# Reading a nanobody interface through its mutations

The target is a DegV family protein from Anaerolineae, or possibly one domain of it: MELVNSIRTRKKTIDRMLQLVEDGIGGRSPVRISVFHALANETAEELIGIALARFSPIECILSEISPVVGSHVGPGTVAIAYQAGG

The starting nanobody, numbered sequentially rather than by an antibody scheme: QVQLVESGGGLVQAGGSLRLSCAASRRISSLYGMAWFRQAPGKEREFVAKIKWSDGSTTYGDSVKGRFTISRDKGKNTVYLQMDSLKPEDTAVYYCAAILGNVPPSYLRLIPYWGQGTQVTVSS

Folding the sequences together gives this model.
């Protein structure tokens, strides 16, 4: 199987994820962010950089999904979780 | 309790250059990296550049690639941003961030500390 993504396509996915996070945060503080990935460290670090700019979190977690779990979700997968308000 | 001291901002003509610096007021024993962000009036804060402390690897925002260079002095816990070929669109408050990293066995815990910002104004 060959997956072809443009930089613009990945940017739109990242933008959508960040918008959902922003909506969920709803202006509350403090914010904590966790980013999980399967063999996608570069994308995950990019996502953390953008989250730092937009949400000013007090903490970020970067975690690689285990090889067992990663084989089920597929390489290149990224996910973001947040906690907002006390 | 890390405080960041930013300097080097100011007024410059389009096409000109500026060099920003940002130094921690105290030693940072677990520094993961340092980064620059910027915010123009009425706009969201934007990532500019980052440098990973351990190996010096760098990442740039698309709008500044080829014009800006981030560098570090590990001995001084200081990061620099060389800004060349400046455009009026680069006008913003530039923020330094220090990212502390705690590396437990299964994940990387990152704690950001922010500077107060320094104004950069690029006139035409």
């Amino acid at each position: 199987m060959e997956l072809v993504n443009s930089i613009r396509t990945r940017k739109k996915t990242i933008d959508r994820m960040l918008q959902l996070v922003e909506d969920g945060i709803g202006g509350r503080s403090p914010v904590r962010i966790s980013v999980f990935h399967a063999l996608a460290n570069e994308t995950a670090e990019e996502l953390i950089g953008i989250a730092l700019a937009r949400f000013s979190p007090i903490e970020c977690i970067l975690s690689e999904i285990s090889p067992v779990v990663g084989s089920h979700v597929g390489p290149g997968t990224v996910a973001i979780a947040y906690q907002a308000g006390g | 309790q890390v405080q960041l001291v930013e300097s080097g901002g100011g007024l410059v003509q389009a096409g000109g250059s500026l060099r920003l610096s940002c130094a921690a007021s105290r030693r940072i024993s677990s520094l993961y990296g340092m980064a620059w962000f910027r915010q123009a009036p009425g706009k969201e804060r934007e990532f500019v550049a980052k440098i990973k402390w351990s190996d010096g690897s760098t990442t740039y925002g698309d709008s500044v690639k080829g014009r800006f260079t981030i560098s570090r002095d590990k001995g001084k816990n200081t990061v620099y941003l060389q800004m060349d070929s400046l455009k009026p669109e680069d006008t913003a408050v530039y923020y330094c961030a220090a990212i502390l990293g705690n590396v437990p066995p299964s994940y990387l815990r990152l704690i950001p500390y922010w500077g107060q910002g320094t104004q950069v104004t690029v006139s035409s």

All structures and binding outcomes here are computed predictions, and none was measured in an experiment.

## Round 1: L108I

Binder Leu108, in CDR3, lies against target Leu62 and shares a backbone hydrogen bond with it. What happens when L108I swaps it for its isomer?

The variant ranks far lower, so the starting design remains the current lead. No reliable docked arrangement emerges. Isoleucine branches closer to the backbone, which may be awkward in this version of the loop.

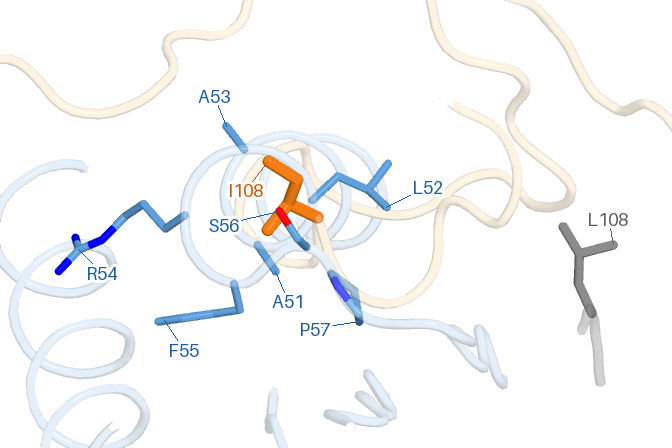
L108I is overlaid on the earlier pose with target residues Ala51 to Pro57, with the old side chain in gray, the new one in orange and the target in blue. Only one of the repeated predictions is pictured each time, with dashes for its possible hydrogen bonds; the discussion ignores those that don't recur across predictions.

## Round 2: Y107G

Next door, binder Tyr107 rests on Ile61 and Ser63 of a target strand. What does removing its side chain with Y107G do?

The mutation is predicted to stabilize the complex, and this design becomes the current lead. Gly107 only grazes the strand, but binder Phe47 now meets target Ile50, while binder Thr59 and Asp62 come near target Glu46, the latter a like-charge pairing. Losing the bulky ring may let the nanobody settle closer to the target's helix.

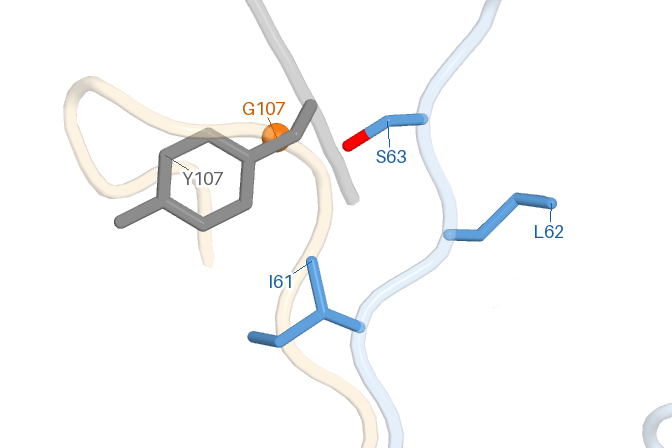
Y107G is shown with target Ile61, Leu62 and Ser63.

## Round 3: L108I

Binder Leu108 still touches target Leu62 and bonds to its backbone. How does L108I fare with glycine at position 107?

This time the modelled interaction gets stronger, and the mutation joins the current lead. Ile108 keeps the backbone bond without the side-chain contact, so no new contact explains the gain. The flexible neighbor may give isoleucine the room it needs. A substitution's effect can depend on the sequence around it.

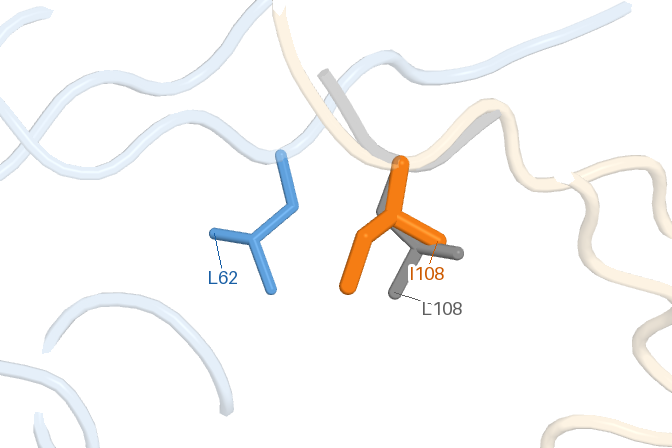
L108I is shown with target Leu62.

## Round 4: N102K/P104G

Binder Asn102 and Pro104 sit in CDR3 without any lasting contact with the target. What comes of changing both with N102K/P104G?

The double mutant is predicted to bind more tightly and takes over as the current lead. Neither new residue holds on to the target, so the contacts offer no explanation. Glycine might relax the loop, or lysine might suit the acidic residues at the site, but the two effects cannot be separated.

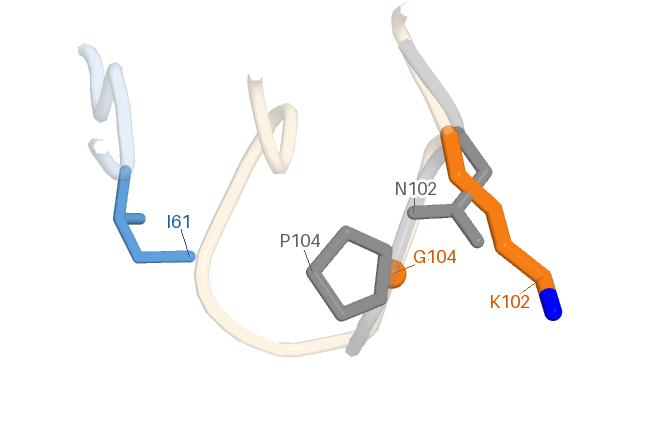
N102K/P104G is shown with target Ile61.

## Round 5: P112V

Late in CDR3, binder Pro112 leans on Leu52 of the target's helix. How does P112V, which puts in another small nonpolar residue, compare?

It is predicted to destabilize the complex severely, and it is dropped. The model finds no dependable placement for the nanobody. Proline's ring restrains the backbone, so it probably shapes the loop as well as touching Leu52, and valine cannot supply that restraint.

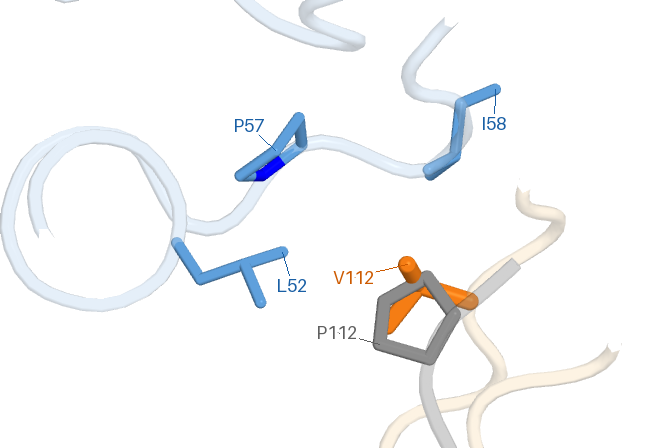
P112V is shown with target Leu52, Pro57 and Ile58.

## Round 6: I99M

Binder Ile99, early in CDR3, also touches target Leu52. What does the longer, more flexible side chain of I99M change?

The ranking is essentially unchanged, and the current lead stays. Met99 still meets Leu52, and binder Ser106 and Ile111 pick up contacts with target Ile61 and Glu59, to no evident benefit. Either hydrophobic side chain seems adequate here.

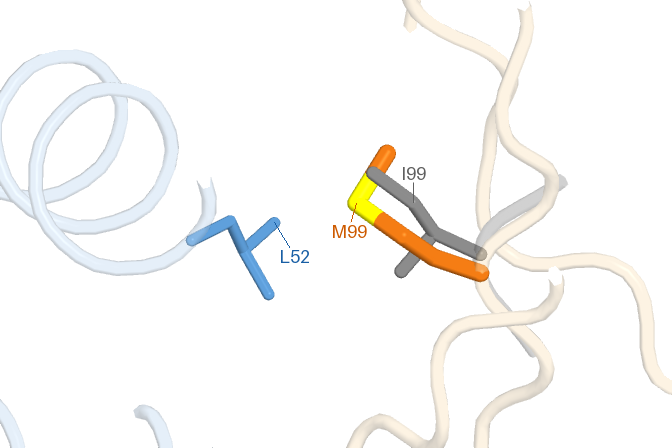
I99M is shown with target Leu52.

## Round 7: K50I/R109S

Binder Lys50, in CDR2, forms a salt bridge with target Glu45, hydrogen-bonds to its backbone and touches Gly49. Binder Arg109, in CDR3, lies along target Glu59 and Ile61 and forms a salt bridge with Glu59. What follows when K50I/R109S removes both charges?

The modelled interaction gets weaker, and neither mutation is kept. Ile50 of the binder has no steady partner, while Ser109 touches and hydrogen-bonds to Glu59. Binder Lys52 takes up a salt bridge with Glu45, and binder Ile99 leaves target Leu52. Losing the two original charge pairs is a plausible cause, though either mutation could dominate.

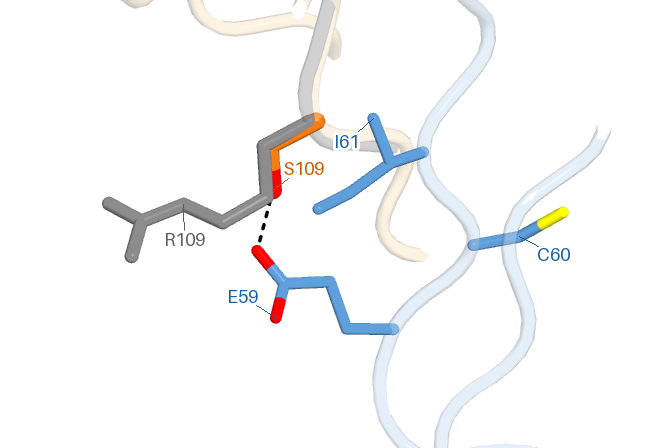
The R109S part of the pair is shown with target Glu59, Cys60 and Ile61.

## Round 8: S106R

Binder Ser106, in CDR3, hydrogen-bonds through its backbone to target Ser63. What difference does a long, positive side chain make in S106R?

The variant ranks about level with the current lead and is not adopted. Arg106 makes the same bond and adds no other contact, which suggests that its side chain has little part in the interface.

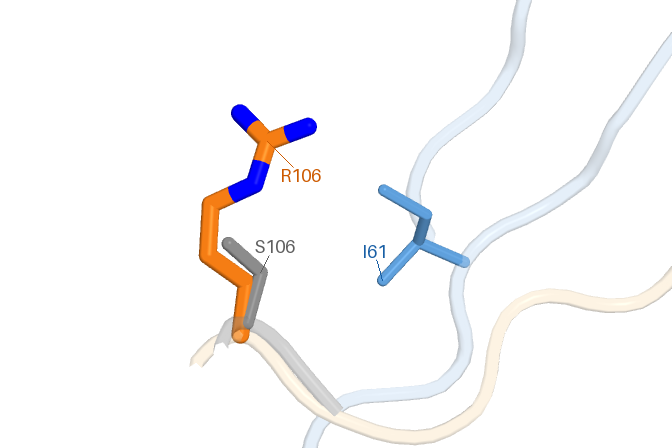
S106R is shown with target Ile61.

## Round 9: L110E

Binder Leu110, in CDR3, nestles against target Ile48 and Cys60 and pairs with the backbone of Cys60. How does the complex respond to the carboxylate of L110E?

The variant is predicted to bind far more weakly and is discarded. It has no trustworthy bound position to inspect. Burying a charge in this nonpolar spot between helix and strand would mean shedding water with little in return, a likely reason for the loss.

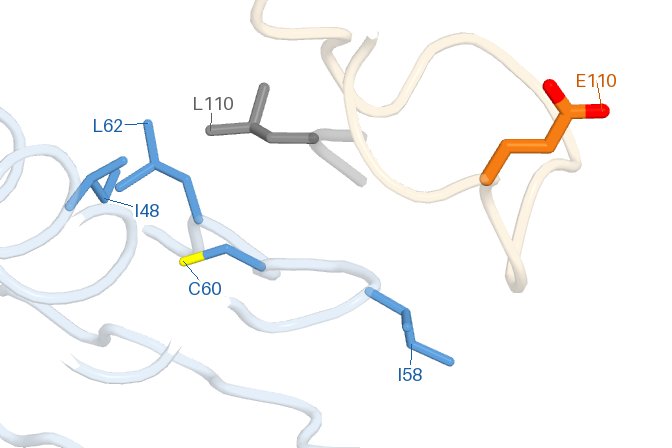
L110E is overlaid on the earlier pose with target Ile48, Ile58, Cys60 and Leu62.

## Round 10: L110Q

L110Q replaces the same binder leucine, against target Ile48 and Cys60, with a polar but uncharged residue. How does that fare?

It also ranks far lower, so Leu110 stays. Gln110 retains the backbone bond to Cys60 but loses the side-chain contacts. The nanobody shifts, and its framework Arg45 gives up hydrogen bonds to target Ser56 and the backbones of Leu52 and Ala53. Together, the two substitutions suggest that this spot needs a hydrophobic side chain, and that merely avoiding charge is not enough.

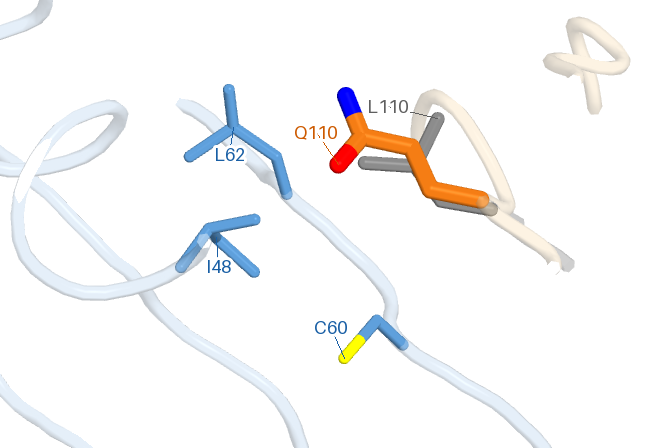
L110Q is shown with target Ile48, Cys60 and Leu62.

## Round 11: Y32M

In CDR1, binder Tyr32 touches target Glu45 and hydrogen-bonds to it. What is the effect of trading it for methionine in Y32M?

The modelled interaction gets much weaker, and the current lead keeps its tyrosine. Met32 makes no lasting contact. Binder Phe37 loses target Leu52, and binder Phe47 loses target Gly49 and Ile50. New contacts from binder Glu44 to target Arg54 and binder Ile111 to target Glu59 do not compensate. Tyrosine's ring and hydroxyl probably help seat the nanobody along the helix.

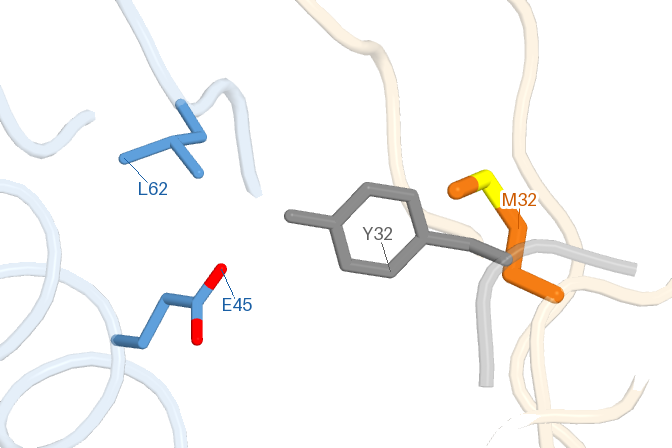
Y32M is shown with target Glu45 and Leu62.

## Round 12: K50R

Binder Lys50 touches target Glu45 and Gly49, holding Glu45 by both a salt bridge and a bond to its backbone. What happens when K50R keeps the charge but changes the shape?

The mutation is predicted to destabilize the complex and is set aside. Arg50 retains only the hydrogen bond, and binder Lys52 bridges to Glu45 instead. Binder Phe47 loses target Ile50, and binder Thr59 and Asp62 move off target Glu46. With both arginine and isoleucine missing the salt bridge, this position seems to need lysine's slim shape as well as its charge.

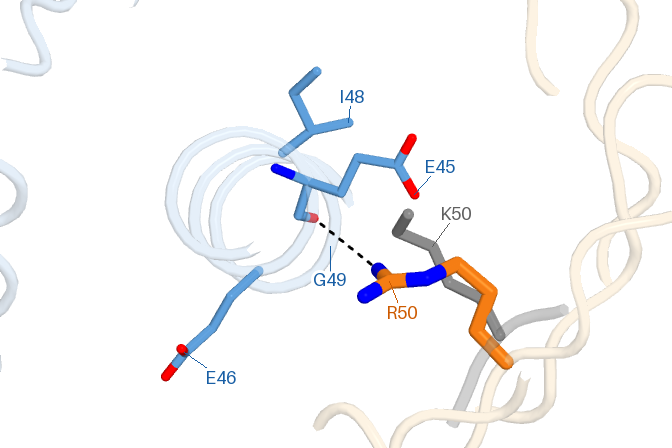
K50R is shown with target Glu45, Glu46, Ile48 and Gly49.

## Round 13: I108T

Binder Ile108 engages target Leu62 through a backbone hydrogen bond. What does the smaller, more polar residue of I108T do?

Predicted binding is about the same, and Ile108 is retained. Thr108 preserves the bond. Like isoleucine, threonine branches at its first side-chain carbon and favors an extended backbone, which may matter more here than hydrophobicity.

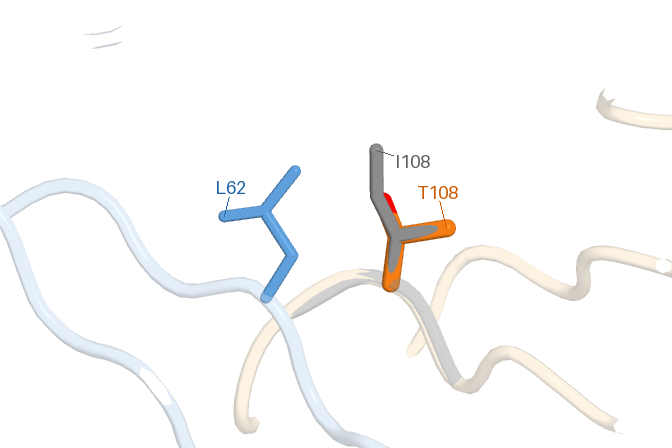
I108T is shown with target Leu62.

## Round 14: T59I

Binder Thr59, in CDR2, rests against target Glu46. How does the larger, nonpolar side chain of T59I affect the ranking?

The ranking hardly moves, so the current lead stands. Ile59 reaches target Glu42 and Glu45 as well as Glu46. All three are charged, and touching them with a hydrocarbon probably earns little. A wider contact need not be a more favorable one.

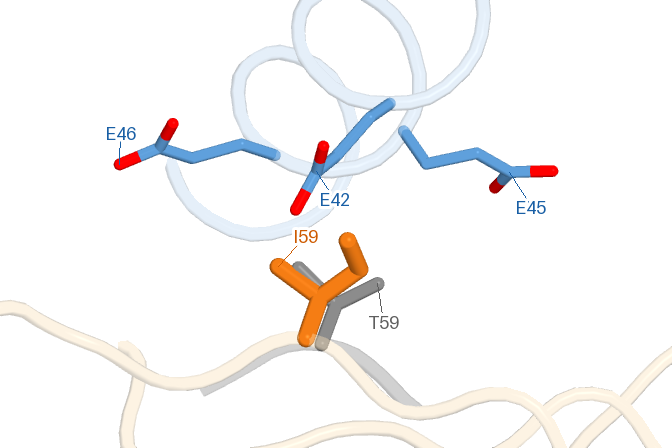
T59I is shown with target Glu42, Glu45 and Glu46.

## Round 15: S106Y

Binder Ser106 offers target Ser63 a hydrogen bond from its backbone. What does an aromatic ring bring in S106Y?

The modelled interaction is about as strong as before, and the mutation is not carried forward. Tyr106 keeps the bond, but its ring, like the arginine before it, finds no steady partner.

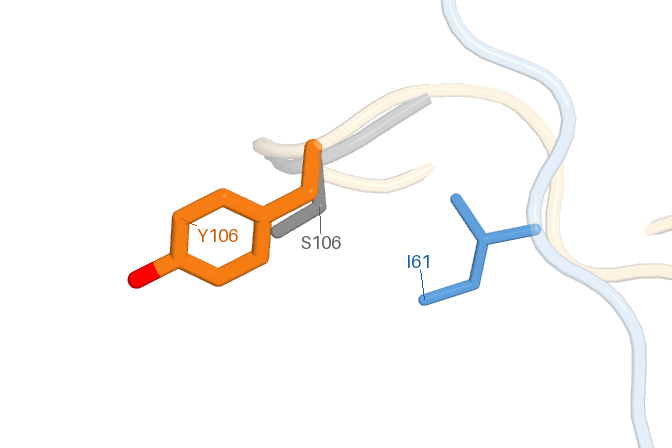
S106Y is shown with target Ile61.

## Round 16: R109F

Binder Arg109 stretches over target Ile61 and Glu59, pairing its charge with the glutamate. What results when R109F puts a flat, nonpolar ring there?

The design ranks far lower and is not kept. Its docking is too uncertain to read contacts from. Phenylalanine can form neither arginine's salt bridge nor the hydrogen bond that serine made, so Glu59 likely needs a polar partner. The rigid ring may also fit poorly.

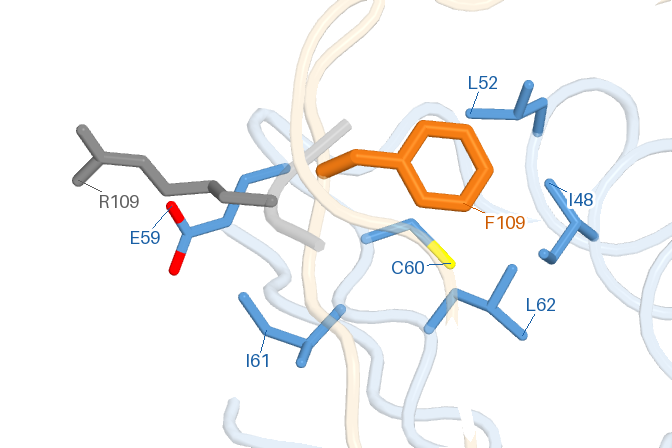
R109F is overlaid on the earlier pose with target Ile48, Leu52 and Glu59 to Leu62.

## Round 17: P112N

Binder Pro112 sits against target Leu52. How does a small polar residue do there, in P112N?

It is predicted to bind much more weakly, and proline stays. As with valine, the model cannot settle on a bound arrangement. Since a nonpolar and a polar replacement fare alike, the likeliest common cause is the loss of proline's ring and its hold on the loop.

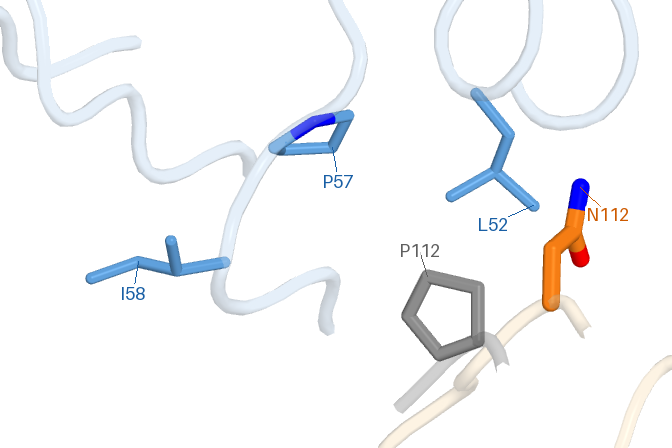
P112N is shown with target Leu52, Pro57 and Ile58.

## Round 18: S106G

Binder Ser106 bonds to target Ser63 through its main chain. What happens when S106G strips away the side chain?

The ranking stays roughly where it was, leaving the current lead in place. Gly106 keeps the bond, and binder Glu44 gains a salt bridge with target Arg54 without a clear payoff. Serine, arginine, tyrosine and glycine all rank alike, as expected if the backbone does the work.

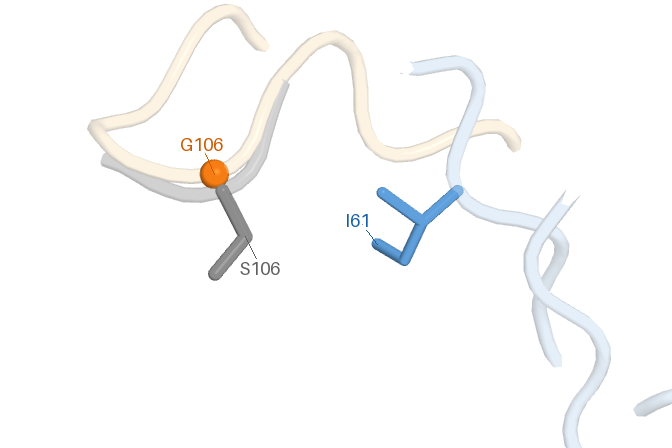
S106G is shown with target Ile61.

## What this target wants

The best design overall is the one from round 4, carrying N102K/P104G/Y107G/L108I. It ranks far higher than the start, and its interface is modelled with confidence.

Its sequence is: QVQLVESGGGLVQAGGSLRLSCAASRRISSLYGMAWFRQAPGKEREFVAKIKWSDGSTTYGDSVKGRFTISRDKGKNTVYLQMDSLKPEDTAVYYCAAILGKVGPSGIRLIPYWGQGTQVTVSS

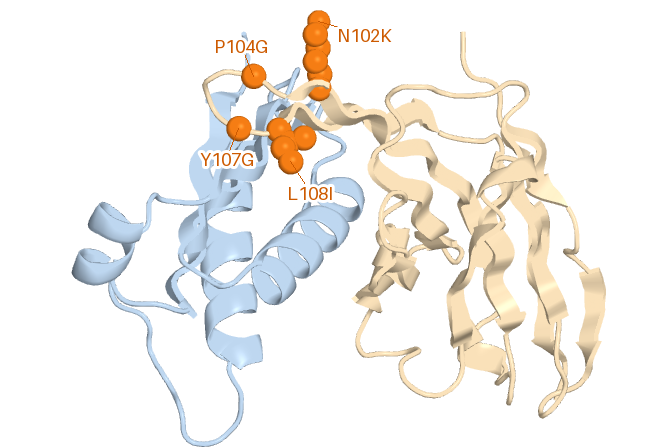
The whole final complex has the target in pale blue, the binder in pale orange and the side chains that differ from the start as orange spheres.

The predictions favor a CDR3 that runs along the target's strand, with backbone bonds from binder positions 106, 108 and 110 to Ser63, Leu62 and Cys60. Position 106 accepts very different side chains. Glycine is favored over tyrosine at 107, and beside it isoleucine or threonine suits 108. Position 109 does best with arginine facing target Glu59, and 110 with hydrophobic leucine against target Ile48 and Cys60.

On the helix, the predictions favor binder Tyr32 and Lys50 as partners for target Glu45. Target Leu52 is covered by nonpolar binder residues: Phe37, Trp114, isoleucine or methionine at 99, and Pro112. Framework Arg45 and Phe47 add further contacts, though neither was mutated. Away from the interface, Lys102 and Gly104 are favored as a pair.

The changes to avoid, by these predictions, are polar residues at 110, phenylalanine at 109, and replacement of Tyr32, Lys50 or Pro112, even by something that looks similar.